A tryptophan on a strand of the bacterial molybdopterin synthase catalytic subunit marked the site addressed here, with a tyrosine, a proline and a leucine nearby. Its partner was a 63-residue minibinder, and each trial applied mutations to the running best. All structures, and all gains, losses and ties, were computed rather than measured.

Target sequence: MVLLTDQPLDSQVAINAVLTDADGAYVLFVGTTRNHARGRSVTGLEYDAYKPLAESQMAQIVAAVQERWGLACAILHRTGYVAVGEASVVIAVASPHRAEAFAACQWAIDTLKADVPIWKKEYAADGTYWIEGDASLPAQKEAAA

Starting binder: SNSYKSTYVIILRKEGDRYTVTLLNENTGKKKVYTVKSENLIDFVEWILEMLPPGSRVRIVLE

Folding the sequences together gives this model.
Amino acid sequence: MVLLTDQPLDSQVAINAVLTDADGAYVLFVGTTRNHARGRSVTGLEYDAYKPLAESQMAQIVAAVQERWGLACAILHRTGYVAVGEASVVIAVASPHRAEAFAACQWAIDTLKADVPIWKKEYAADGTYWIEGDASLPAQKEAAA
Amino acid sequence: SNSYKSTYVIILRKEGDRYTVTLLNENTGKKKVYTVKSENLIDFVEWILEMLPPGSRVRIVLE
């Protein structure tokens, strides 16, 4: 299951999509929006994705988890504004045994951040920046002096 | 005020019915590589350009 949505994410949807009676565990990764405050300013995040490629690559990650580990995986990612404390991404992996679920879930989130064109915009006092995935393509760090 | 702009290269390589699109930040050397269907290339490149910081300098290179 792959979902790219501007609506709040529901972790139970991801769990229900992967968990079967044959499984002995599931692993859930939830990426939440943190307060980046060095002051009391509310820093918001906005995500945008190139949907045709992003959805295709999210589906490829799910397929690769099945191929490599034989496990079901669900990936839900939010677009648009995400308030502090809300989930931006949910990944669920179910497995007969917990070690494989942890390994596959970690690989899935790392691959999503590396390969999928989902960028975030941080709202800061000195400007607004689009950051590719969670790794920044930094704007030059220069102050307006 | 001092307003610096980042310099990026978008490298396009056609590979059959697809393009490999490399976005390189020349200031940091950091890059991302995407593979996109040829029919989506222009739309994807426009999306990249819209997402880059204002005032960025961008070169587009065909290989």
């Amino acid at each position: 299951m792959v979902l790219l949505t501007d609506q709040p994410l529901d972790s139970q949807v991801a769990i229900n999509a992967v968990l079967t009676d044959a499984d002995g565990a599931y692993v859930l990764f939830v990426g939440t929006t943190r307060n980046h405050a060095r002051g009391r300013s509310v820093t918001g995040l906005e995500y945008d994705a190139y949907k045709p490629l992003a959805e295709s690559q999210m589906a490829q990650i799910v397929a690769a988890v099945q191929e490599r580990w034989g496990l079901a995986c669900a990936i839900l990612h939010r677009t648009g504004y995400v308030a502090v404390g809300e989930a931006s991404v949910v990944i669920a992996v179910a497995s007969p045994h917990r070690a494989e679920a942890f390994a596959a879930c970690q690989w899935a989130i790392d691959t999503l951040k590396a390969d999928v064109p989902i960028w975030k915009k941080e709202y800061a006092a000195d400007g607004t920046y689009w950051i590719e995935g969670d790794a920044s393509l930094p704007a030059q760090k220069e102050a307006a002096a | 005020s001092n307003s610096y702009k980042s310099t990026y290269v978008i490298i396009l390589r056609k590979e059959g019915d697809r393009y490999t699109v490399t976005l390189l930040n020349e200031n940091t050397g950091k890059k991302k590589v995407y593979t996109v269907k040829s029919e989506n290339l222009i739309d994807f490149v426009e999306w990249i350009l819209e997402m880059l910081p204002p005032g960025s300098r961008v070169r587009i290179v065909l290989e």

In the starting model, the binder's Leu23, Trp47, Met51 and Leu52 gathered around target Trp119, to which binder Tyr34 made a hydrogen bond. Phe44, on the binder's helix, rested against the target's Tyr50, Leu53 and Pro117.

## Trial 1: Across the strands

The predicted binding verdict on p.Tyr8His/p.Leu23Tyr/p.Tyr34Arg was much worse. No reliable pose emerged. Binder Leu23 and Tyr34 had both met target Trp119, so crowding it or bringing a charge to its nonpolar surroundings may have been responsible, although neither mutation was isolated.

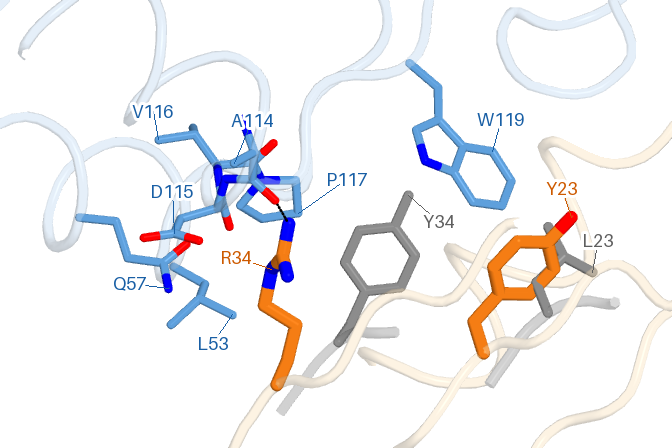
The p.Tyr34Arg/p.Leu23Tyr sites near target Leu53, Pro117 and Trp119, with old side chains gray, new ones orange and target residues blue. The close-ups each come from a single predicted structure, whose polar contacts are dashed; only those that persist from model to model count as bonds in the text.

## Trial 2: Conservative exchanges

Variant p.Lys30Arg/p.Asp43Asn/p.Phe44Tyr behaved as a compromised binder in the prediction, and its placement was uncertain. Binder Asp43 had hydrogen-bonded to target Tyr50, against which binder Phe44 also lay. Removing the charge or adding a hydroxyl may have upset that arrangement.

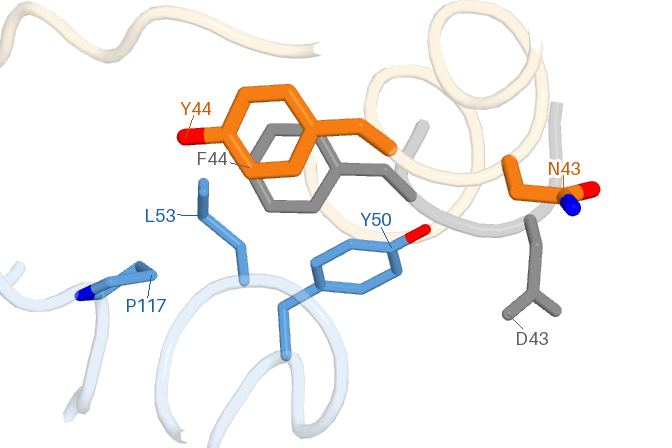
The p.Phe44Tyr/p.Asp43Asn sites with target Tyr50, Leu53 and Pro117.

## Trial 3: Helix position 40

Introduced alone, p.Asn40Leu was an improvement for predicted binding and gave the new running best. The asparagine had grazed target Tyr50; in a shifted pose, the leucine also brushed target Pro52. A hydrocarbon side chain plausibly suited these rings better, though such light contacts explained little.

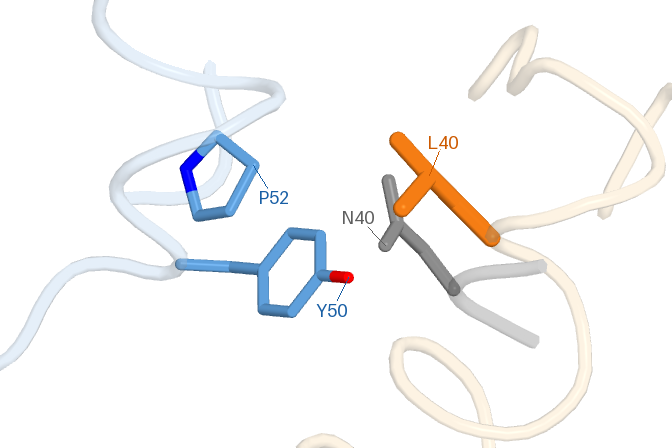
The p.Asn40Leu site with target Tyr50 and Pro52.

## Trial 4: The third strand and its approach

For p.Thr28Glu/p.Lys30Trp/p.Val36Thr, the computed verdict was sharply worsened binding. Binder Lys30 had lain along target Ala135, Ser136 and Leu137, and binder Val36 near target Leu53. Without a dependable pose, the effects of added charge, bulk and polarity could not be separated.

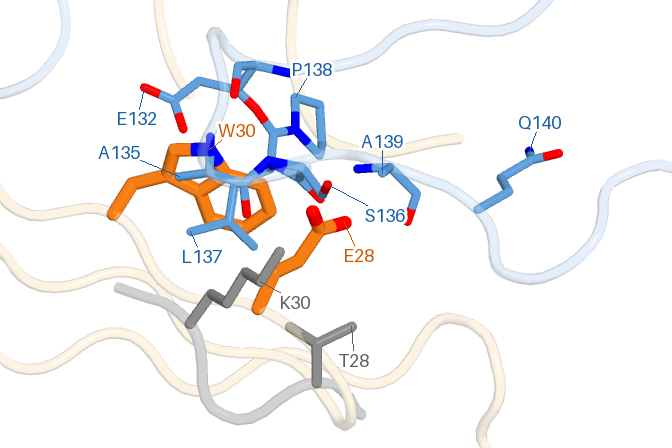
The p.Lys30Trp/p.Thr28Glu sites, laid onto the earlier pose, with target Ala135, Ser136 and Leu137.

## Trial 5: Arginine at position 36

Variant p.Val36Arg was modelled as a severely compromised binder, with no trustworthy placement. The valine had only skimmed target Leu53. A long, charged side chain probably fitted poorly beside that nonpolar residue, suggesting that even a marginal contact can restrict what a position accepts.

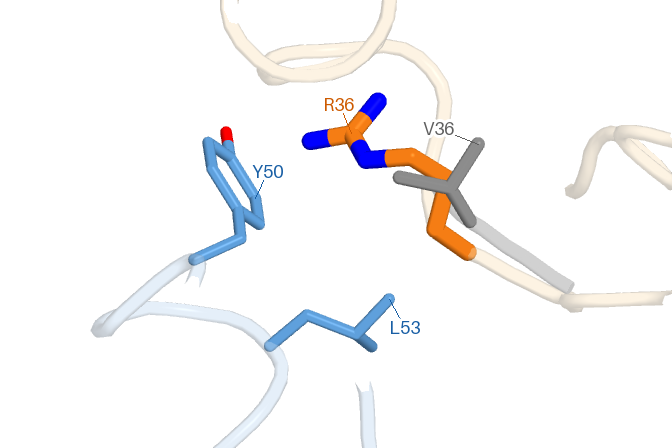
The p.Val36Arg site with target Tyr50 and Leu53.

## Trial 6: Polar groups rearranged

Together, p.Lys32Gln/p.Tyr34Phe/p.Ile48Asn were a setback for expected binding. Lacking the hydroxyl, binder Phe34 still met target Leu53 and Pro117 but lost the hydrogen bonds to target Trp119 and Glu132. Binder Gln32 traded a backbone bond at target Lys113 for one at Asp134, and binder Asn48 bonded to Trp119. The new bonds apparently did not repay the losses.

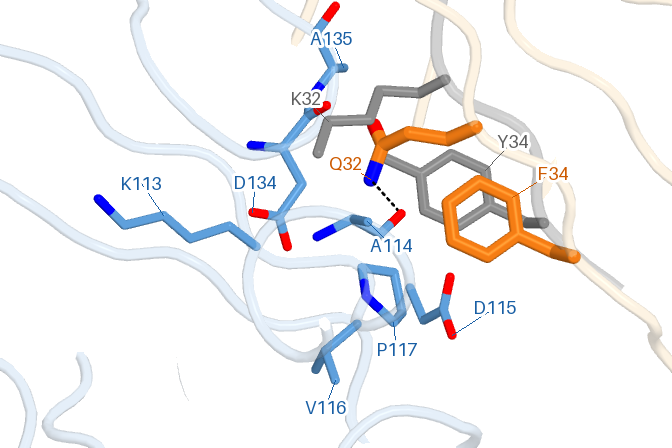
The p.Lys32Gln/p.Tyr34Phe sites with target Lys113, Ala114, Pro117 and Asp134.

## Trial 7: An acid in a loop

The predicted verdict on p.Asn27Asp was steady binding, and the mutation was not kept. The asparagine had no lasting partner, while the aspartate just reached target Lys141. Opposite charges meeting so loosely probably contributed little.

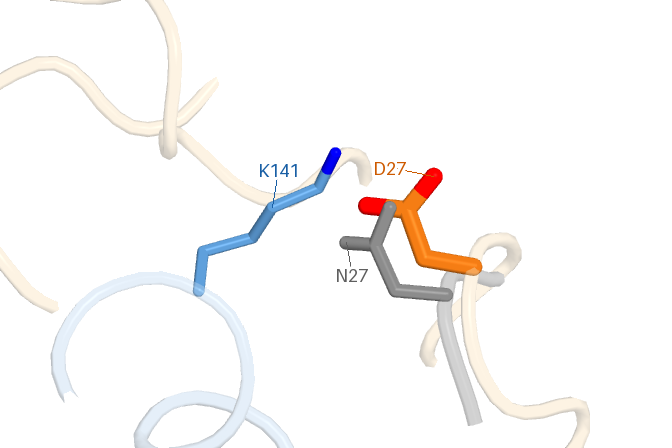
The p.Asn27Asp site with target Lys141.

## Trial 8: Strand, helix and loop

Variant p.Asn25Gly/p.Phe44Leu/p.Pro53Lys came out as a weaker predicted binder. Binder Leu44 retained target Tyr50 but no longer reached Leu53 or Pro117, suggesting that the broader ring was needed to span them. Binder positions 25 and 53 also left target Leu137 and Pro138, respectively, so the cause remained ambiguous.

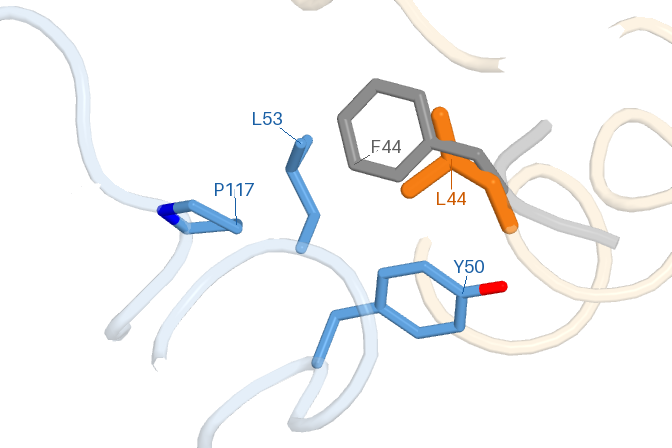
The p.Phe44Leu site with target Tyr50, Leu53 and Pro117.

## Trial 9: Smaller side chains

In this binder, p.Lys32Val/p.Trp47Met/p.Met51Val was a major setback for computed binding, leaving the pose unresolved. Binder Trp47 had covered target Ala49, Tyr50, Pro117 and Trp119, with binder Met51 alongside, and binder Lys32 had bonded to the target backbone. The replacements presumably could not supply the same surface or bonds.

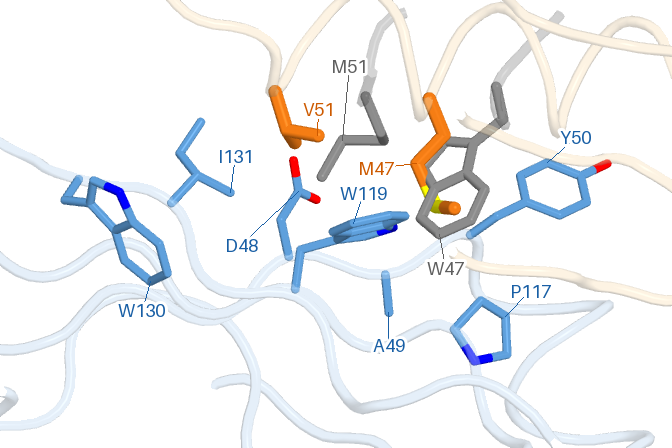
The p.Trp47Met/p.Met51Val sites with target Asp48, Tyr50, Pro117 and Trp119.

## Trial 10: Glutamine at position 6

With p.Ser6Gln, modelled binding held steady, and the running best stood. The serine's faint contact with target Ala139 disappeared, and the glutamine found no stable partner, so little seemed to be at stake in this pose.

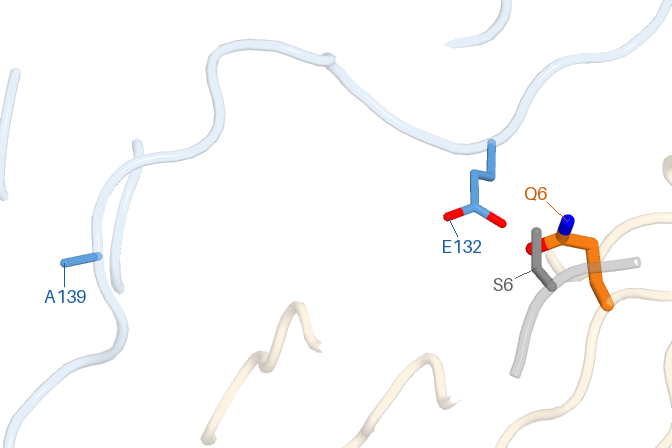
The p.Ser6Gln site with target Glu132 and Ala139.

## Trial 11: Leucine at position 34

Variant p.Tyr34Leu behaved as a poorer binder in the calculation. The leucine touched target Gln57 and Pro117 but gave up target Leu53 and the hydrogen bonds to Trp119 and Glu132. As the pose moved, binder Phe44 and Trp47 lost some packing too. This isolated mutation suggested that the tyrosine helped seat the neighbouring helix.

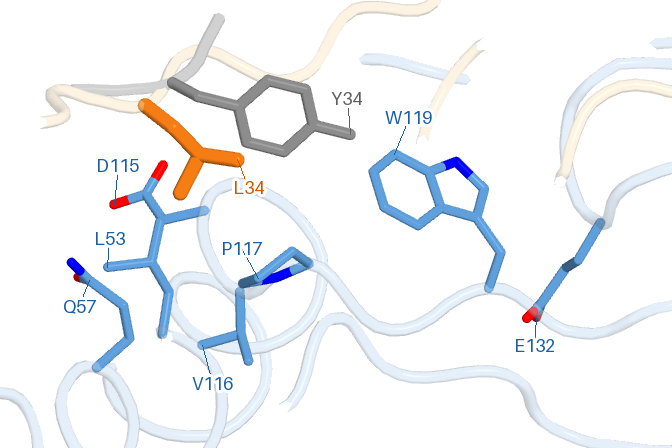
The p.Tyr34Leu site with target Leu53, Gln57, Pro117 and Trp119.

## Trial 12: Nonpolar exchanges

The combination p.Leu40Ala/p.Phe44Leu/p.Leu52Val was a large setback for predicted binding. No credible complex was obtained. Binder Leu40 and Phe44 had adjoined target Tyr50, and binder Leu52 had met Trp119; shrinking them together probably left that surface poorly covered.

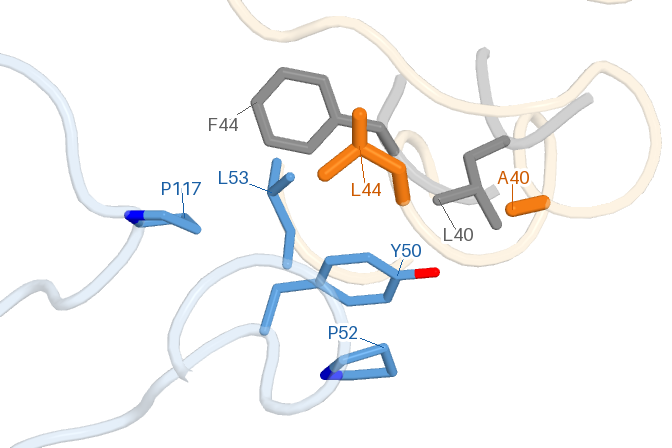
The p.Phe44Leu/p.Leu40Ala sites with target Tyr50, Pro52, Leu53 and Pro117.

## Trial 13: Around the helix end

The verdict on p.Trp47His/p.Met51Tyr/p.Pro53Ser was worsened predicted binding. Binder His47 hydrogen-bonded to target Asp48, and binder Tyr51 to the backbone of target Lys120. However, His47 missed target Ala49 and Pro117, and binder Leu23 and Leu52 came away from Trp119. Lost nonpolar packing seemed to outweigh the polar gains.

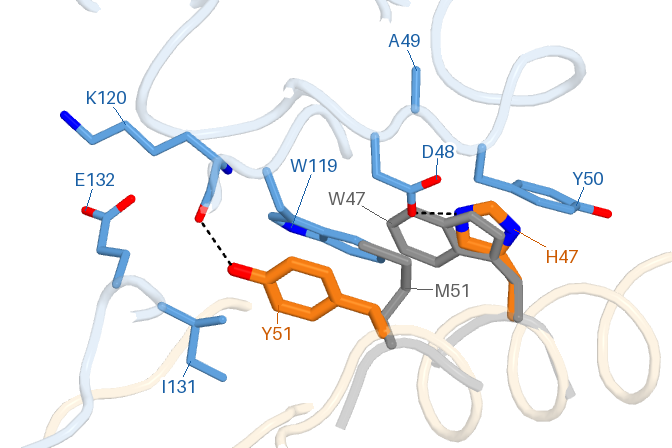
The p.Met51Tyr/p.Trp47His sites with target Asp48, Tyr50, Trp119 and Lys120.

## Trial 14: Longer side chains

Variant p.Asn25Lys/p.Asn27Gln/p.Val36Leu was computed to bind about as well as the running best and was not retained. Binder Leu36 settled against target Leu53, while binder position 25 lost Leu137 and binder Met51 lost Trp130. These changes may have cancelled out.

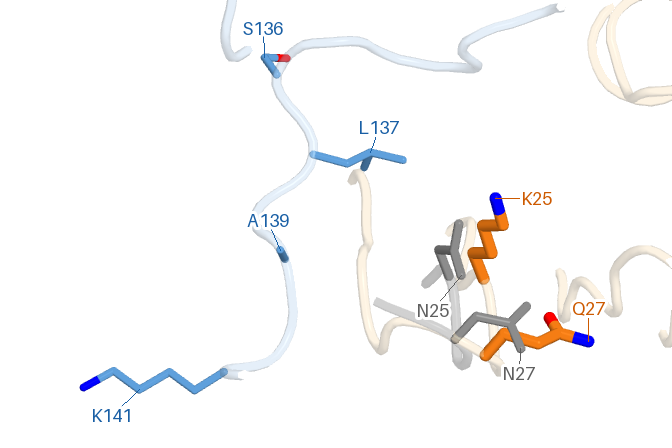
The p.Asn25Lys/p.Asn27Gln sites with target Leu137 and Lys141.

## Trial 15: Ring substitutions

Introducing p.Tyr8Trp/p.Asn25His/p.Leu52Pro set modelled binding back. Binder Trp8 kept the tyrosine's contact with target Leu137, and binder His25 moved to Pro138, but binder Pro52 lost hold of Trp119. That loss, perhaps with proline's constraint on the backbone, was the likeliest explanation.

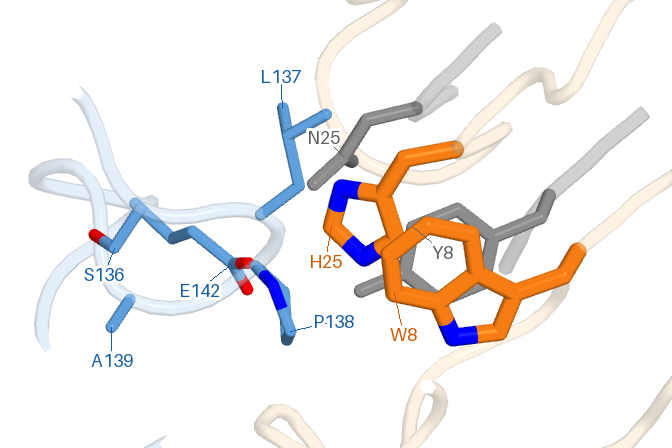
The p.Tyr8Trp/p.Asn25His sites with target Leu137 and Pro138.

## Trial 16: The second and third strands

For p.Leu23Val/p.Asn25His/p.Lys30Arg, the predicted verdict was improved binding, and all three entered the running best. Binder Val23 eased away from target Trp119, while binder His25 and Arg30 moved from target Leu137 to Pro138. Binder Trp47 gained a hydrogen bond to target Asp48, and binder Met51 exchanged target Trp130 for Lys121. The benefit may have come from this overall reseating; no single mutation could be credited.

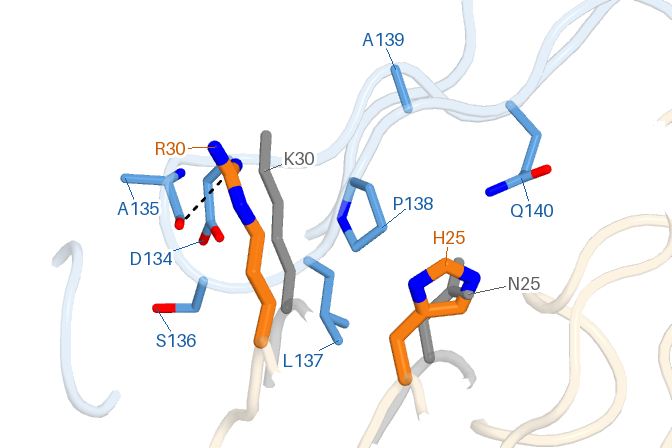
The p.Lys30Arg/p.Asn25His sites with target Asp134, Leu137 and Pro138.

## Trial 17: Aromatics and an arginine

Variant p.Tyr4Phe/p.His25Tyr/p.Lys32Arg was roughly equivalent to the running best in expected binding and was set aside. Binder Arg32 switched its backbone bond from target Lys113 to Glu132, and binder Ser6 and Tyr8 bonded to target Asp134. Binder Arg30, however, approached target Arg38, whose like charge may have offset any gain.

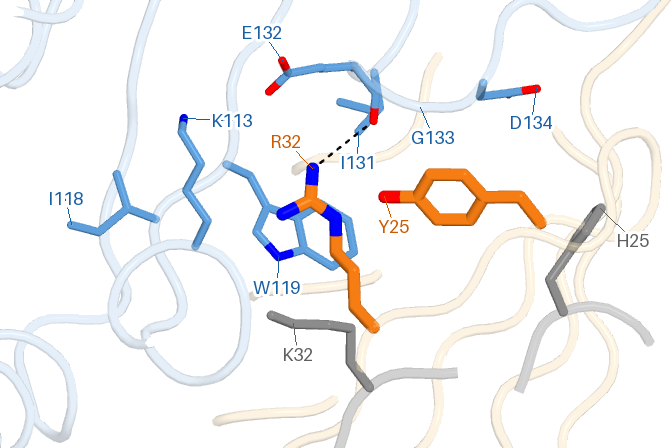
The p.Lys32Arg/p.His25Tyr sites with target Lys113, Trp119, Glu132 and Asp134.

## Trial 18: The helix and following loop

Taken together, p.Asp43Thr/p.Leu52Asp/p.Pro53Leu were a severe setback for computed binding. The complex could not be placed reliably. A carboxylate where binder Leu52 had met target Trp119 would be costly to bury, though replacing binder Asp43, the hydrogen-bond partner of target Tyr50, or the loop's proline could also have mattered.

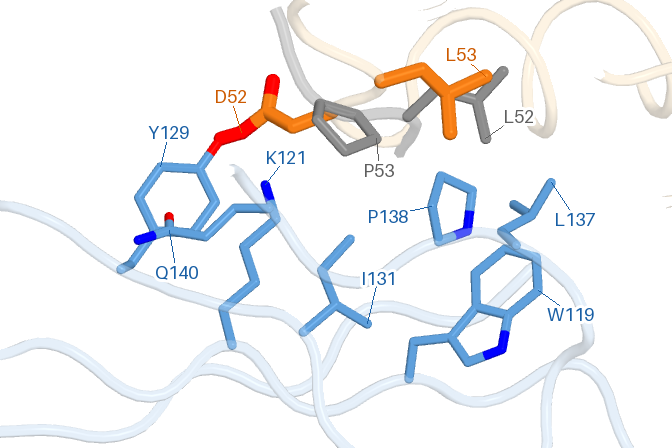
The p.Leu52Asp/p.Pro53Leu sites with target Trp119, Ile131 and Gln140.

## Trial 19: Positions 6, 20 and 50

The verdict on p.Ser6Gln/p.Thr20Val/p.Glu50Arg was improved predicted binding, and the set was carried forward. Binder position 6 exchanged a hydrogen bond with target Gln140 for packing against Trp130, and binder Tyr8 bonded to Asp134. Binder Arg50 lightly touched target Lys121 and Tyr129, whereas binder Val20 stayed out of contact. Since p.Ser6Gln alone had been neutral, the gain probably depended on its companions or the changed background.

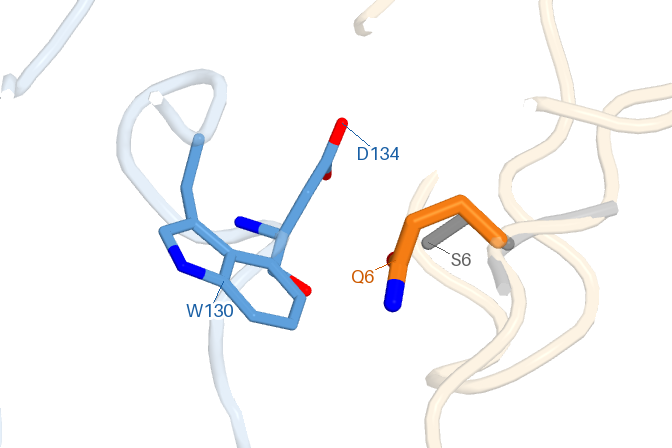
The p.Ser6Gln site, with the old binder laid onto the new pose, beside target Trp130 and Asp134.

## What the target favored

The best design combined the mutations of trials 3, 16 and 19. It was predicted to bind far better than the start, and its interface was modelled with confidence.

Final binder: SNSYKQTYVIILRKEGDRYVVTVLHENTGRKKVYTVKSELLIDFVEWILRMLPPGSRVRIVLE

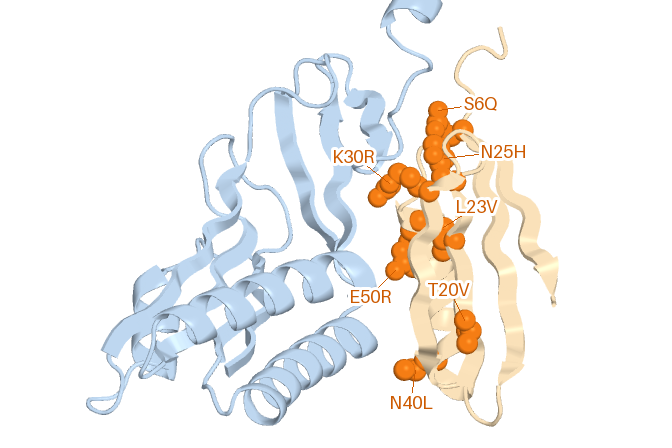
The whole final complex, with the target pale blue, the binder pale orange and side chains that differ from the start as orange spheres.

The predictions favored broad nonpolar cover over the target's Tyr50, Leu53, Pro117 and Trp119. The binder supplied it with aromatic Tyr34, Phe44 and Trp47, supported by Val23, Ile48, Met51 and Leu52 around the tryptophan. Hydrogen bonds ran from binder Tyr34 to Trp119 and from binder Asp43 to target Tyr50. Single mutations supported tyrosine over leucine at binder position 34, valine over arginine at 36, and leucine over asparagine at 40; the other preferences were inferred from combinations.

The rim tolerated more variety, and its contacts changed with the pose. In the final model, target Asp134 formed a salt bridge with binder Arg30 and a hydrogen bond with binder Tyr8, while the binder's helix end and following loop engaged target Tyr129. The predictions thus favored exploring polar side chains at the rim, and disfavored shrinking the central aromatics, placing charge at binder positions 34, 36 or 52, or trading packing around Trp119 for new hydrogen bonds.